The target is an FHA domain-containing protein from an unclassified Chloroflexota bacterium.

Target sequence: MNIYAGIQTKAFLIVQRGEEIGEQIILDKQRTTIGRNTDNVIVLTDPRVSRYHAVIQLDPTNGQLSIIDLGSTNGVMVNDRQISRGLPYPLQPRNSIIIGQSVFKLQVRPEGYQPVRPPDRANDPNITQYLEMKRLFS

Starting binder: SEKEAEKALKAFINKLKEELKEIIEKGGGNPEEINKELAKVAKEVQEIVKNDPELKERVLDGLIKAAMEVPDSVVGFLFISLFVLVKAQ

Predicted complex (target, then binder):
């Protein structure tokens, strides 16, 4: 479950170019790996894609998704920007993600309408450490 | 044997998991200290896998699988960071 515009949402990638155009891939896991190796959640057969190319993960601080380039050979583009390797890059609805010859579009839908409250873990030391480490890697 | 190699790799990854947990506890919320300790772990792993590209590949695969399996988001992030540091060498 993720949070966009202050509400709980379901997130999907829509394949716009590459393999299986039009496919909707639900992002319902804490981490979604993308790569050429067959044990990735999203497996791309494109030879320009690294074995473990990228990971999309839930940001525990705000409930939104980020993407990390796992040190890929050819990089990850988000909305015409090549992102830095190893650093979480925040994803927003309607962002395009380019990996090799594949293009994905992030789409979100409201899951249920409730005002978003801060997580009960506002004083969670693991979340505090995550925020500080994310800042240092920026 | 392949079976024994996989067992040794699993044991090595579990040892790294415990080291990452200890780094978090001893860091006491200080990200600079956590990053210094993480860099030491990365250097140790790089030394173990230098000159053995097949072992390096197996270790990298193990780090990603560990990141996917652990429930703690900070430990998972440290596995991802370790992967990136080891891969860069």
């Amino acid at each position: 479950m993720n949070i966009y515009a202050g509400i709980q949402t379901k997130a999907f990638l829509i394949v716009q170019r590459g393999e299986e155009i039009g496919e909707q891939i639900i992002l319902d896991k804490q981490r979604t790996t993308i790569g050429r190796n067959t044990d990735n959640v999203i497996v791309l057969t494109d030879p320009r894609v690294s074995r473990y190319h990228a990971v999309i993960q839930l940001d525990p601080t705000n409930g939104q998704l980020s993407i990390i380039d796992l040190g890929s050979t050819n990089g990850v583009m988000v909305n015409d920007r090549q992102i830095s390797r190893g650093l979480p890059y925040p994803l927003q609805p309607r962002n395009s993600i380019i990996i090799g010859q594949s293009v994905f579009k992030l789409q979100v839908r409201p899951e249920g309408y409730q005002p978003v409250r801060p997580p009960d873990r506002a004083n969670d030391p693991n979340i505090t450490q995550y925020l500080e480490m994310k800042r240092l890697f920026s | 044997s392949e079976k024994e190699a996989e067992k040794a790799l699993k044991a090595f990854i579990n040892k790294l998991k415990e080291e990452l947990k200890e780094i978090i506890e001893k860091g006491g919320g200080n990200p600079e200290e956590i990053n210094k300790e993480l860099a030491k772990v990365a250097k140790e792993v790089q030394e173990i896998v230098k000159n053995d590209p097949e072992l390096k590949e197996r270790v990298l695969d193990g780090l990603i699988k560990a990141a996917m399996e652990v429930p703690d988001s900070v430990v998972g992030f440290l596995f991802i960071s370790l992967f990136v540091l080891v891969k860069a060498q």

Every structure and outcome here comes from a prediction model, and no binding was measured.

## Mutant 1: positions 57, 74 and 76

The binder changes from E to M at position 57, V to A at 74 and G to R at 76. E57 forms a salt bridge with the target's R51, V74 packs against its Y130, and G76 grazes its R31.

The calculation strongly disfavors this mutant and cannot place it reliably. Losing the bridge or putting arginine beside arginine could be responsible. The starting design remains the parent, the best so far on which each mutant is built.

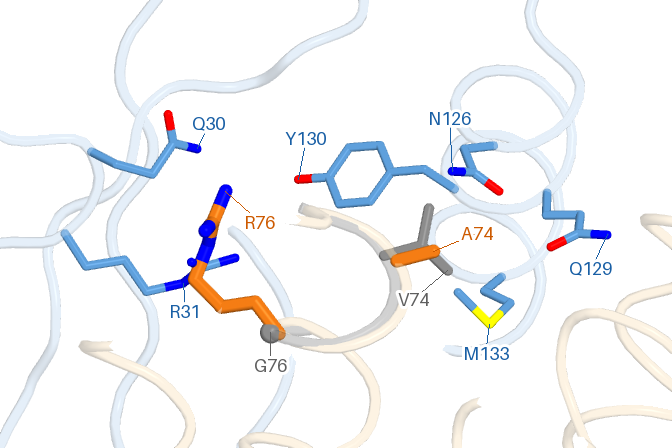
V74A and G76R, overlaid on the parent's pose near target R31 and Y130, with old side chains gray, new ones orange and target residues blue. Only one of the repeated predictions is pictured each time, with dashes for its possible hydrogen bonds; the text follows the consensus of the predictions, so the two can differ.

## Mutant 2: positions 17, 71 and 74

Next come K to L at position 17, P to S at 71 and V to K at 74. Only V74 has a steady contact, with target Y130.

The modelled interaction gets stronger, making this the parent. S71 brushes target Q30, while L17 and K74 touch nothing consistently. These contacts don't explain the gain.

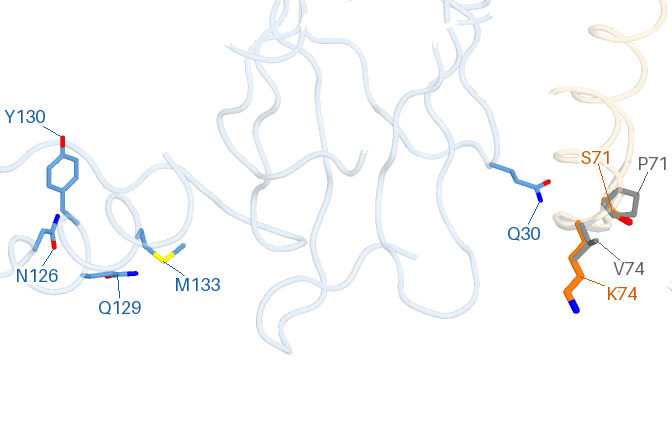
V74K and P71S near target Q30, Y130 and M133.

## Mutant 3: positions 61, 67 and 87

The mutations are D to E at position 61, A to V at 67 and K to I at 87. D61 pairs with the target's R51 and rests on its Y52, A67 skims its R31, and K87 lies against its G71.

The set is predicted to be tolerated, with no real change, so the parent stays. E61 loses the salt bridge, but the backbones of V67 and binder V70 hydrogen-bond to target R31, perhaps compensating.

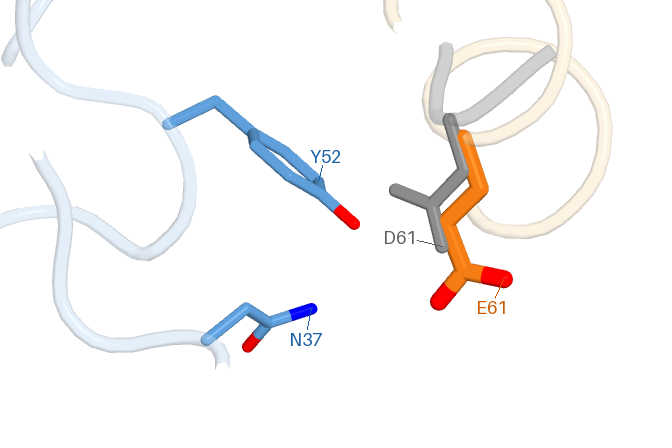
D61E beside target N37 and Y52.

## Mutant 4: positions 68, 72 and 73

This mutant has M to K at position 68, D to N at 72 and S to K at 73. M68 covers target R31 and T33, D72 grazes target Q30, and S73 makes a backbone hydrogen bond to R31 and touches target P60.

It comes out far behind in the prediction. K68 bonds to the backbone of target D39 and K73 pairs with target D59, but the binder shifts. Added positive charge around R31 may be unwelcome.

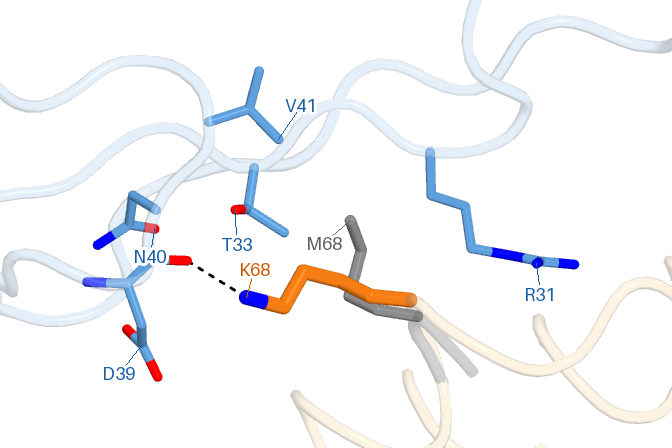
M68K near target R31, T33 and D39.

## Mutant 5: positions 57, 68 and 73

Here we have E to K at position 57, M to Q at 68 and S to N at 73. The old residues meet the target at R51, at R31 and T33, and at R31 and P60, respectively.

The modelled interaction weakens. Q68 and N73 hydrogen-bond to target T33 and R31, but K57 sets a positive charge beside R51, and that repulsion plausibly outweighs them.

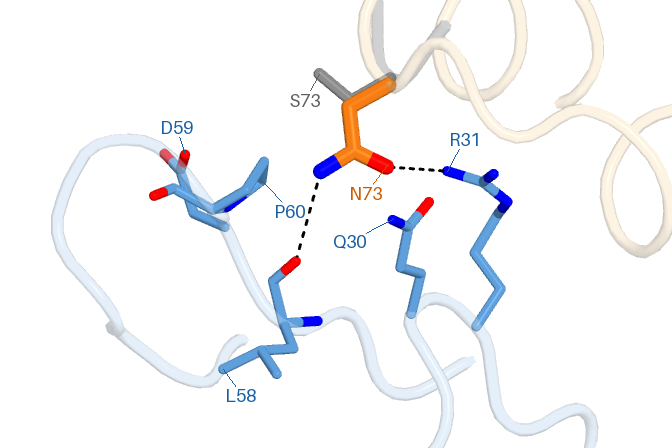
S73N near target R31 and P60.

## Mutant 6: positions 65, 67 and 77

The binder takes K to Q at position 65, A to G at 67 and F to M at 77. K65 and A67 lightly touch target D39 and R31, while F77 sits on target I68 and P88.

These mutations are predicted to be very damaging. Q65 hydrogen-bonds to D39, but M77 leaves the hydrophobic patch for target Q57. Losing the ring probably hurts, and glycine may loosen the helix.

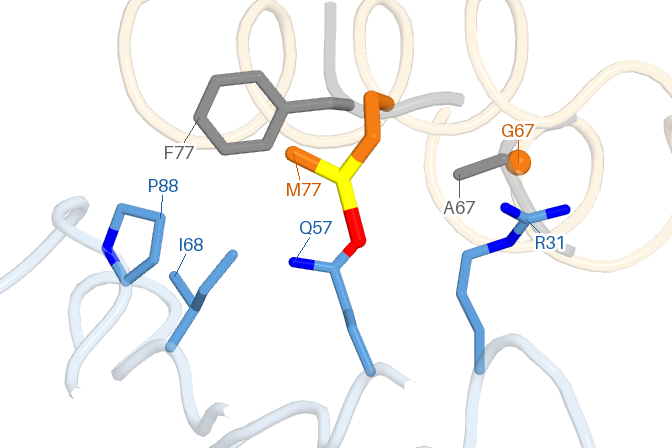
F77M and A67G near target R31, Q57, I68 and P88.

## Mutant 7: positions 57, 77 and 80

The changes are E to W at position 57, F to Q at 77 and I to L at 80. E57 pairs with target R51, F77 rests on target I68 and P88, and I80 nestles against target V55, I68 and L70.

The calculation disfavors the combination. W57 packs on R51, Q77 bonds to target Q57, and L80 turns to target R31. Both salt bridges to R51 vanish along with hydrophobic packing, and either loss could matter.

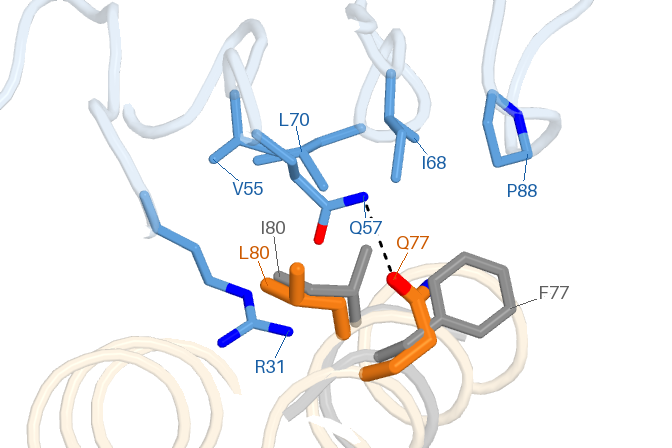
I80L and F77Q near target R31, Q57, I68 and L70.

## Mutant 8: positions 65, 67 and 84

Now it is K to R at position 65, A to L at 67 and V to A at 84. K65 and A67 graze target D39 and R31, and V84 packs against target L70 and G86.

The mutant falls far behind in the prediction, with no trustworthy placement. Alanine may leave a gap over L70, or leucine may crowd R31.

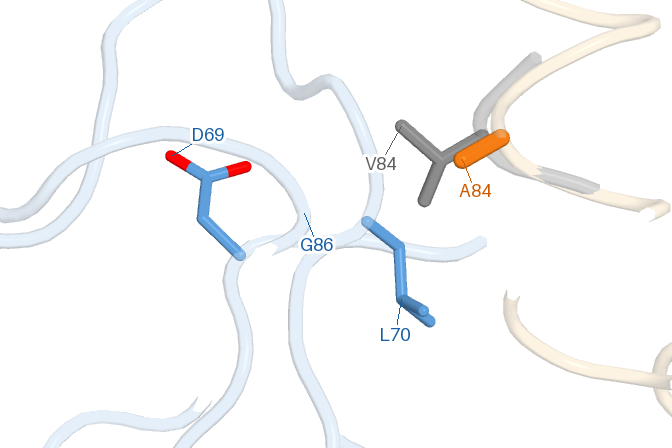
V84A near target L70 and G86.

## Mutant 9: position 80

The only mutation is I to K at position 80, which faces target V55, I68 and L70.

The modelled interaction gets much weaker, and no dependable pose emerges. Burying a charge among these greasy side chains is the likely cost.

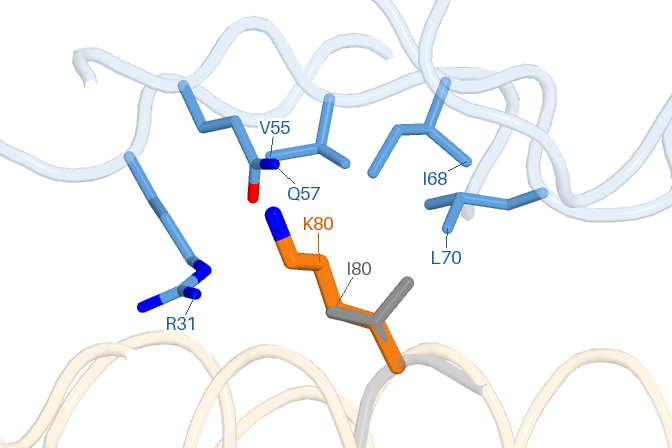
I80K, overlaid on the parent's pose near target V55, I68 and L70.

## Mutant 10: positions 35, 73 and 87

This one combines N to Q at position 35, S to Q at 73 and K to R at 87. N35 has no steady partner, S73 touches target R31 and P60, and K87 lies on target G71.

The calculation favors it, and it becomes the parent. R87 hydrogen-bonds to the backbone of target Y52 and L70, Q73 packs on target D59 and P60, and Q35 brushes target M133. The backbones of binder A67 and V70 also engage R31. Arginine's extra hydrogen bond donors may help, though no mutation is tested alone.

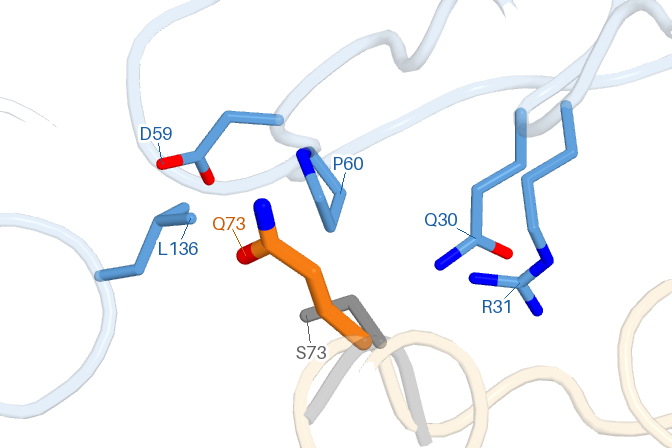
S73Q near target R31, D59 and P60.

## Mutant 11: positions 34, 57 and 78

The binder goes from I to T at position 34, E to L at 57 and L to V at 78. I34 and L78 both press on target F137, and E57 pairs with target R51.

The prediction puts it behind the parent. T34 loses contact, while V78 and L57 scarcely reach their partners. Smaller side chains likely leave F137 less covered, and leucine cannot form the salt bridge.

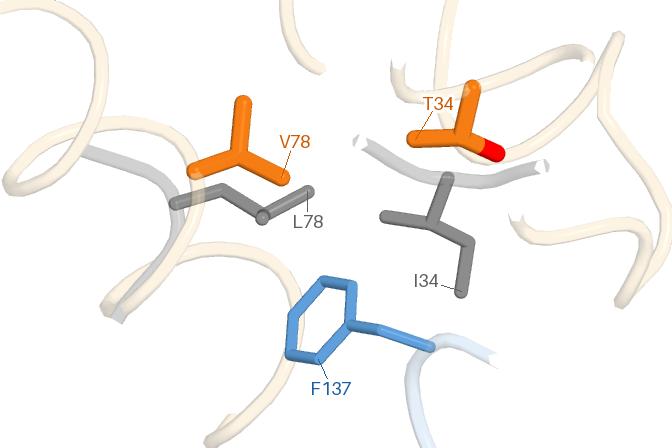
I34T and L78V beside target F137.

## Mutant 12: positions 71, 74 and 77

These mutations are S to P at position 71, K to E at 74 and F to Y at 77. The S71 backbone bonds to target Q30, K74 now leans on target F137, and F77 spans target I68, P88, M133 and F137.

The modelled interaction is weaker. P71 keeps its bond, but E74 loses contact and Y77 retains only I68 and P88. Binder P31 and I34 also lose F137, suggesting a looser hold on that target helix.

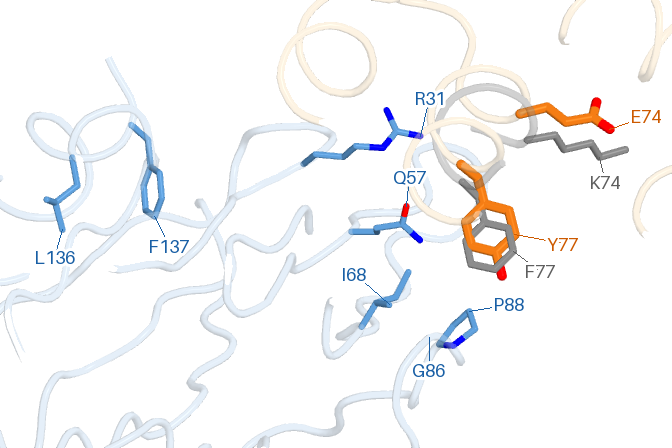
F77Y and K74E near target I68, P88 and F137.

## Mutant 13: position 81

A single mutation, S to A at position 81, alters a residue that just brushes target G86.

It is predicted to be highly damaging. A81 has no steady partner, and several contacts elsewhere fade, including binder P31 with target F137. The local contacts don't account for so large an effect.

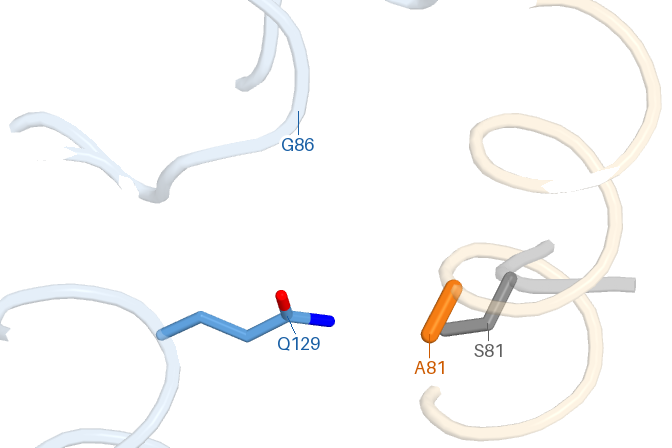
S81A near target G86 and Q129.

## Mutant 14: position 27

G to L at position 27 changes a residue of the binder's first helix that has no steady target contact.

The mutant comes out behind in the prediction. L27 finds no partner either, so the cause may lie in the binder's own fold, where glycine could help end the helix.

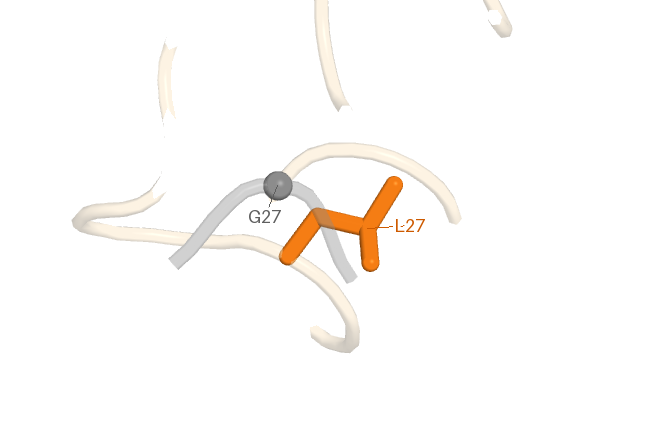
G27L, with no target residue close enough to draw.

## Mutant 15: positions 64, 71 and 83

The mutations are I to F at position 64, S to A at 71 and F to H at 83. I64 touches target Y52, the S71 backbone bonds to target Q30, and F83 covers Y52 and target L70.

The calculation heavily disfavors them. A71 keeps its bond and F64 spreads onto target T33 and L70, but H83 hardly reaches L70, and binder D61 loses its bridge to target R51. A smaller, polar ring probably suits this patch poorly.

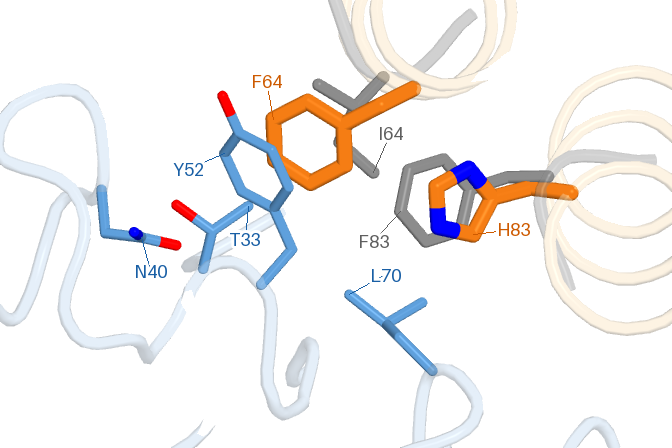
I64F and F83H near target T33, Y52 and L70.

## Mutant 16: positions 65, 83 and 87

Here the binder has K to R at position 65, F to V at 83 and R to S at 87. K65 skims target D39, F83 packs on target Y52 and L70, and R87 bonds to the backbone of both.

The modelled interaction becomes far weaker. The binder shifts, with R65 bonding to Y52, V83 only grazing L70 and S87 losing contact. The shorter side chains likely cannot anchor this end of the helix.

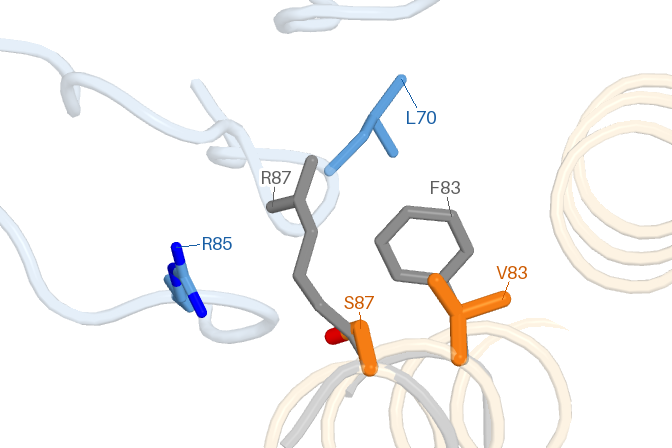
R87S and F83V near target L70 and R85.

## Mutant 17: position 31

P to V at position 31 changes a binder residue resting on target K134 and F137.

This is predicted to be advantageous, and the mutant becomes the parent. V31 keeps both contacts and adds target M133, while binder F77 gains target L136. A compact, branched side chain seems to fit this helical face better.

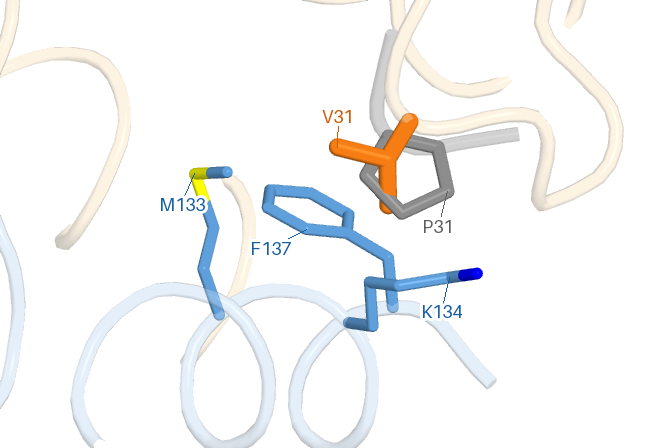
P31V beside target M133, K134 and F137.

## Mutant 18: positions 29, 31 and 74

The changes are G to Y at position 29, V to Y at 31 and K to L at 74. G29 grazes target F137, K74 packs on it, and V31 contacts it along with target M133 and K134.

The prediction leaves this mutant well behind. Y29 and L74 have no steady partners, Y31 merely brushes target L87, and neighboring contacts with M133 and F137 disappear. The tyrosines may be too bulky here.

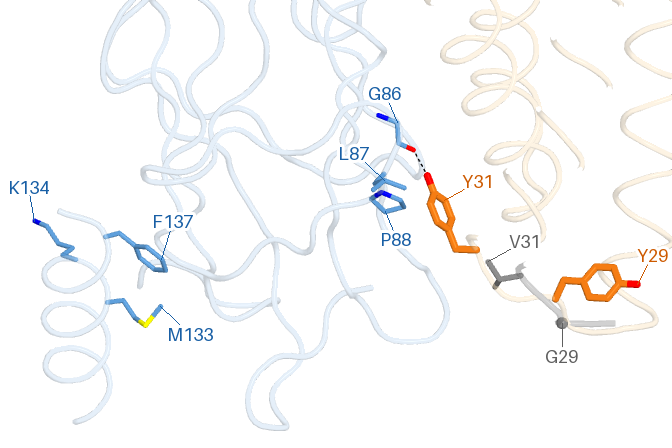
V31Y and G29Y near target L87, M133 and F137.

## What the predictions favor

The best design is mutant 17, which also carries the mutations of mutants 2 and 10. Its modelled interaction is much stronger than the starting design's, and its pose is predicted with confidence.

Final binder: SEKEAEKALKAFINKLLEELKEIIEKGGGNVEEIQKELAKVAKEVQEIVKNDPELKERVLDGLIKAAMEVSDQKVGFLFISLFVLVRAQ

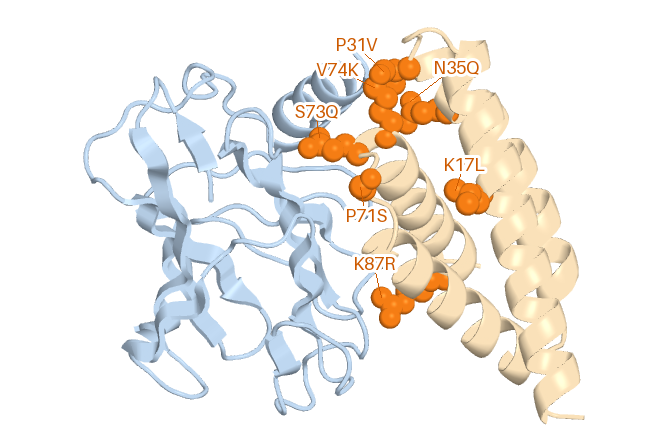
The final complex, with the target pale blue, the binder pale orange and side chains changed from the start as orange spheres.

The predictions favor a hydrophobic center. Binder F77, I80, F83 and V84, together with I64, cover the target's Y52, I68, L70 and P88. Binder V31, I34, F77 and L78 hold the target helix bearing M133 and F137.

Around the edge, they favor acidic residues at binder positions 57 and 61 facing target R51, and K65 facing target D39. The binder's backbone from 67 to 72 hydrogen-bonds to target Q30 and R31, while binder R87 reaches the target's backbone at Y52 and L70.

The clearest things to avoid, each tested alone, are lysine at binder position 80, alanine at 81 and leucine at 27. Combined mutations also argue, less directly, against replacing E57 or F77, shrinking the hydrophobic side chains, and placing bulky rings at 29 and 31.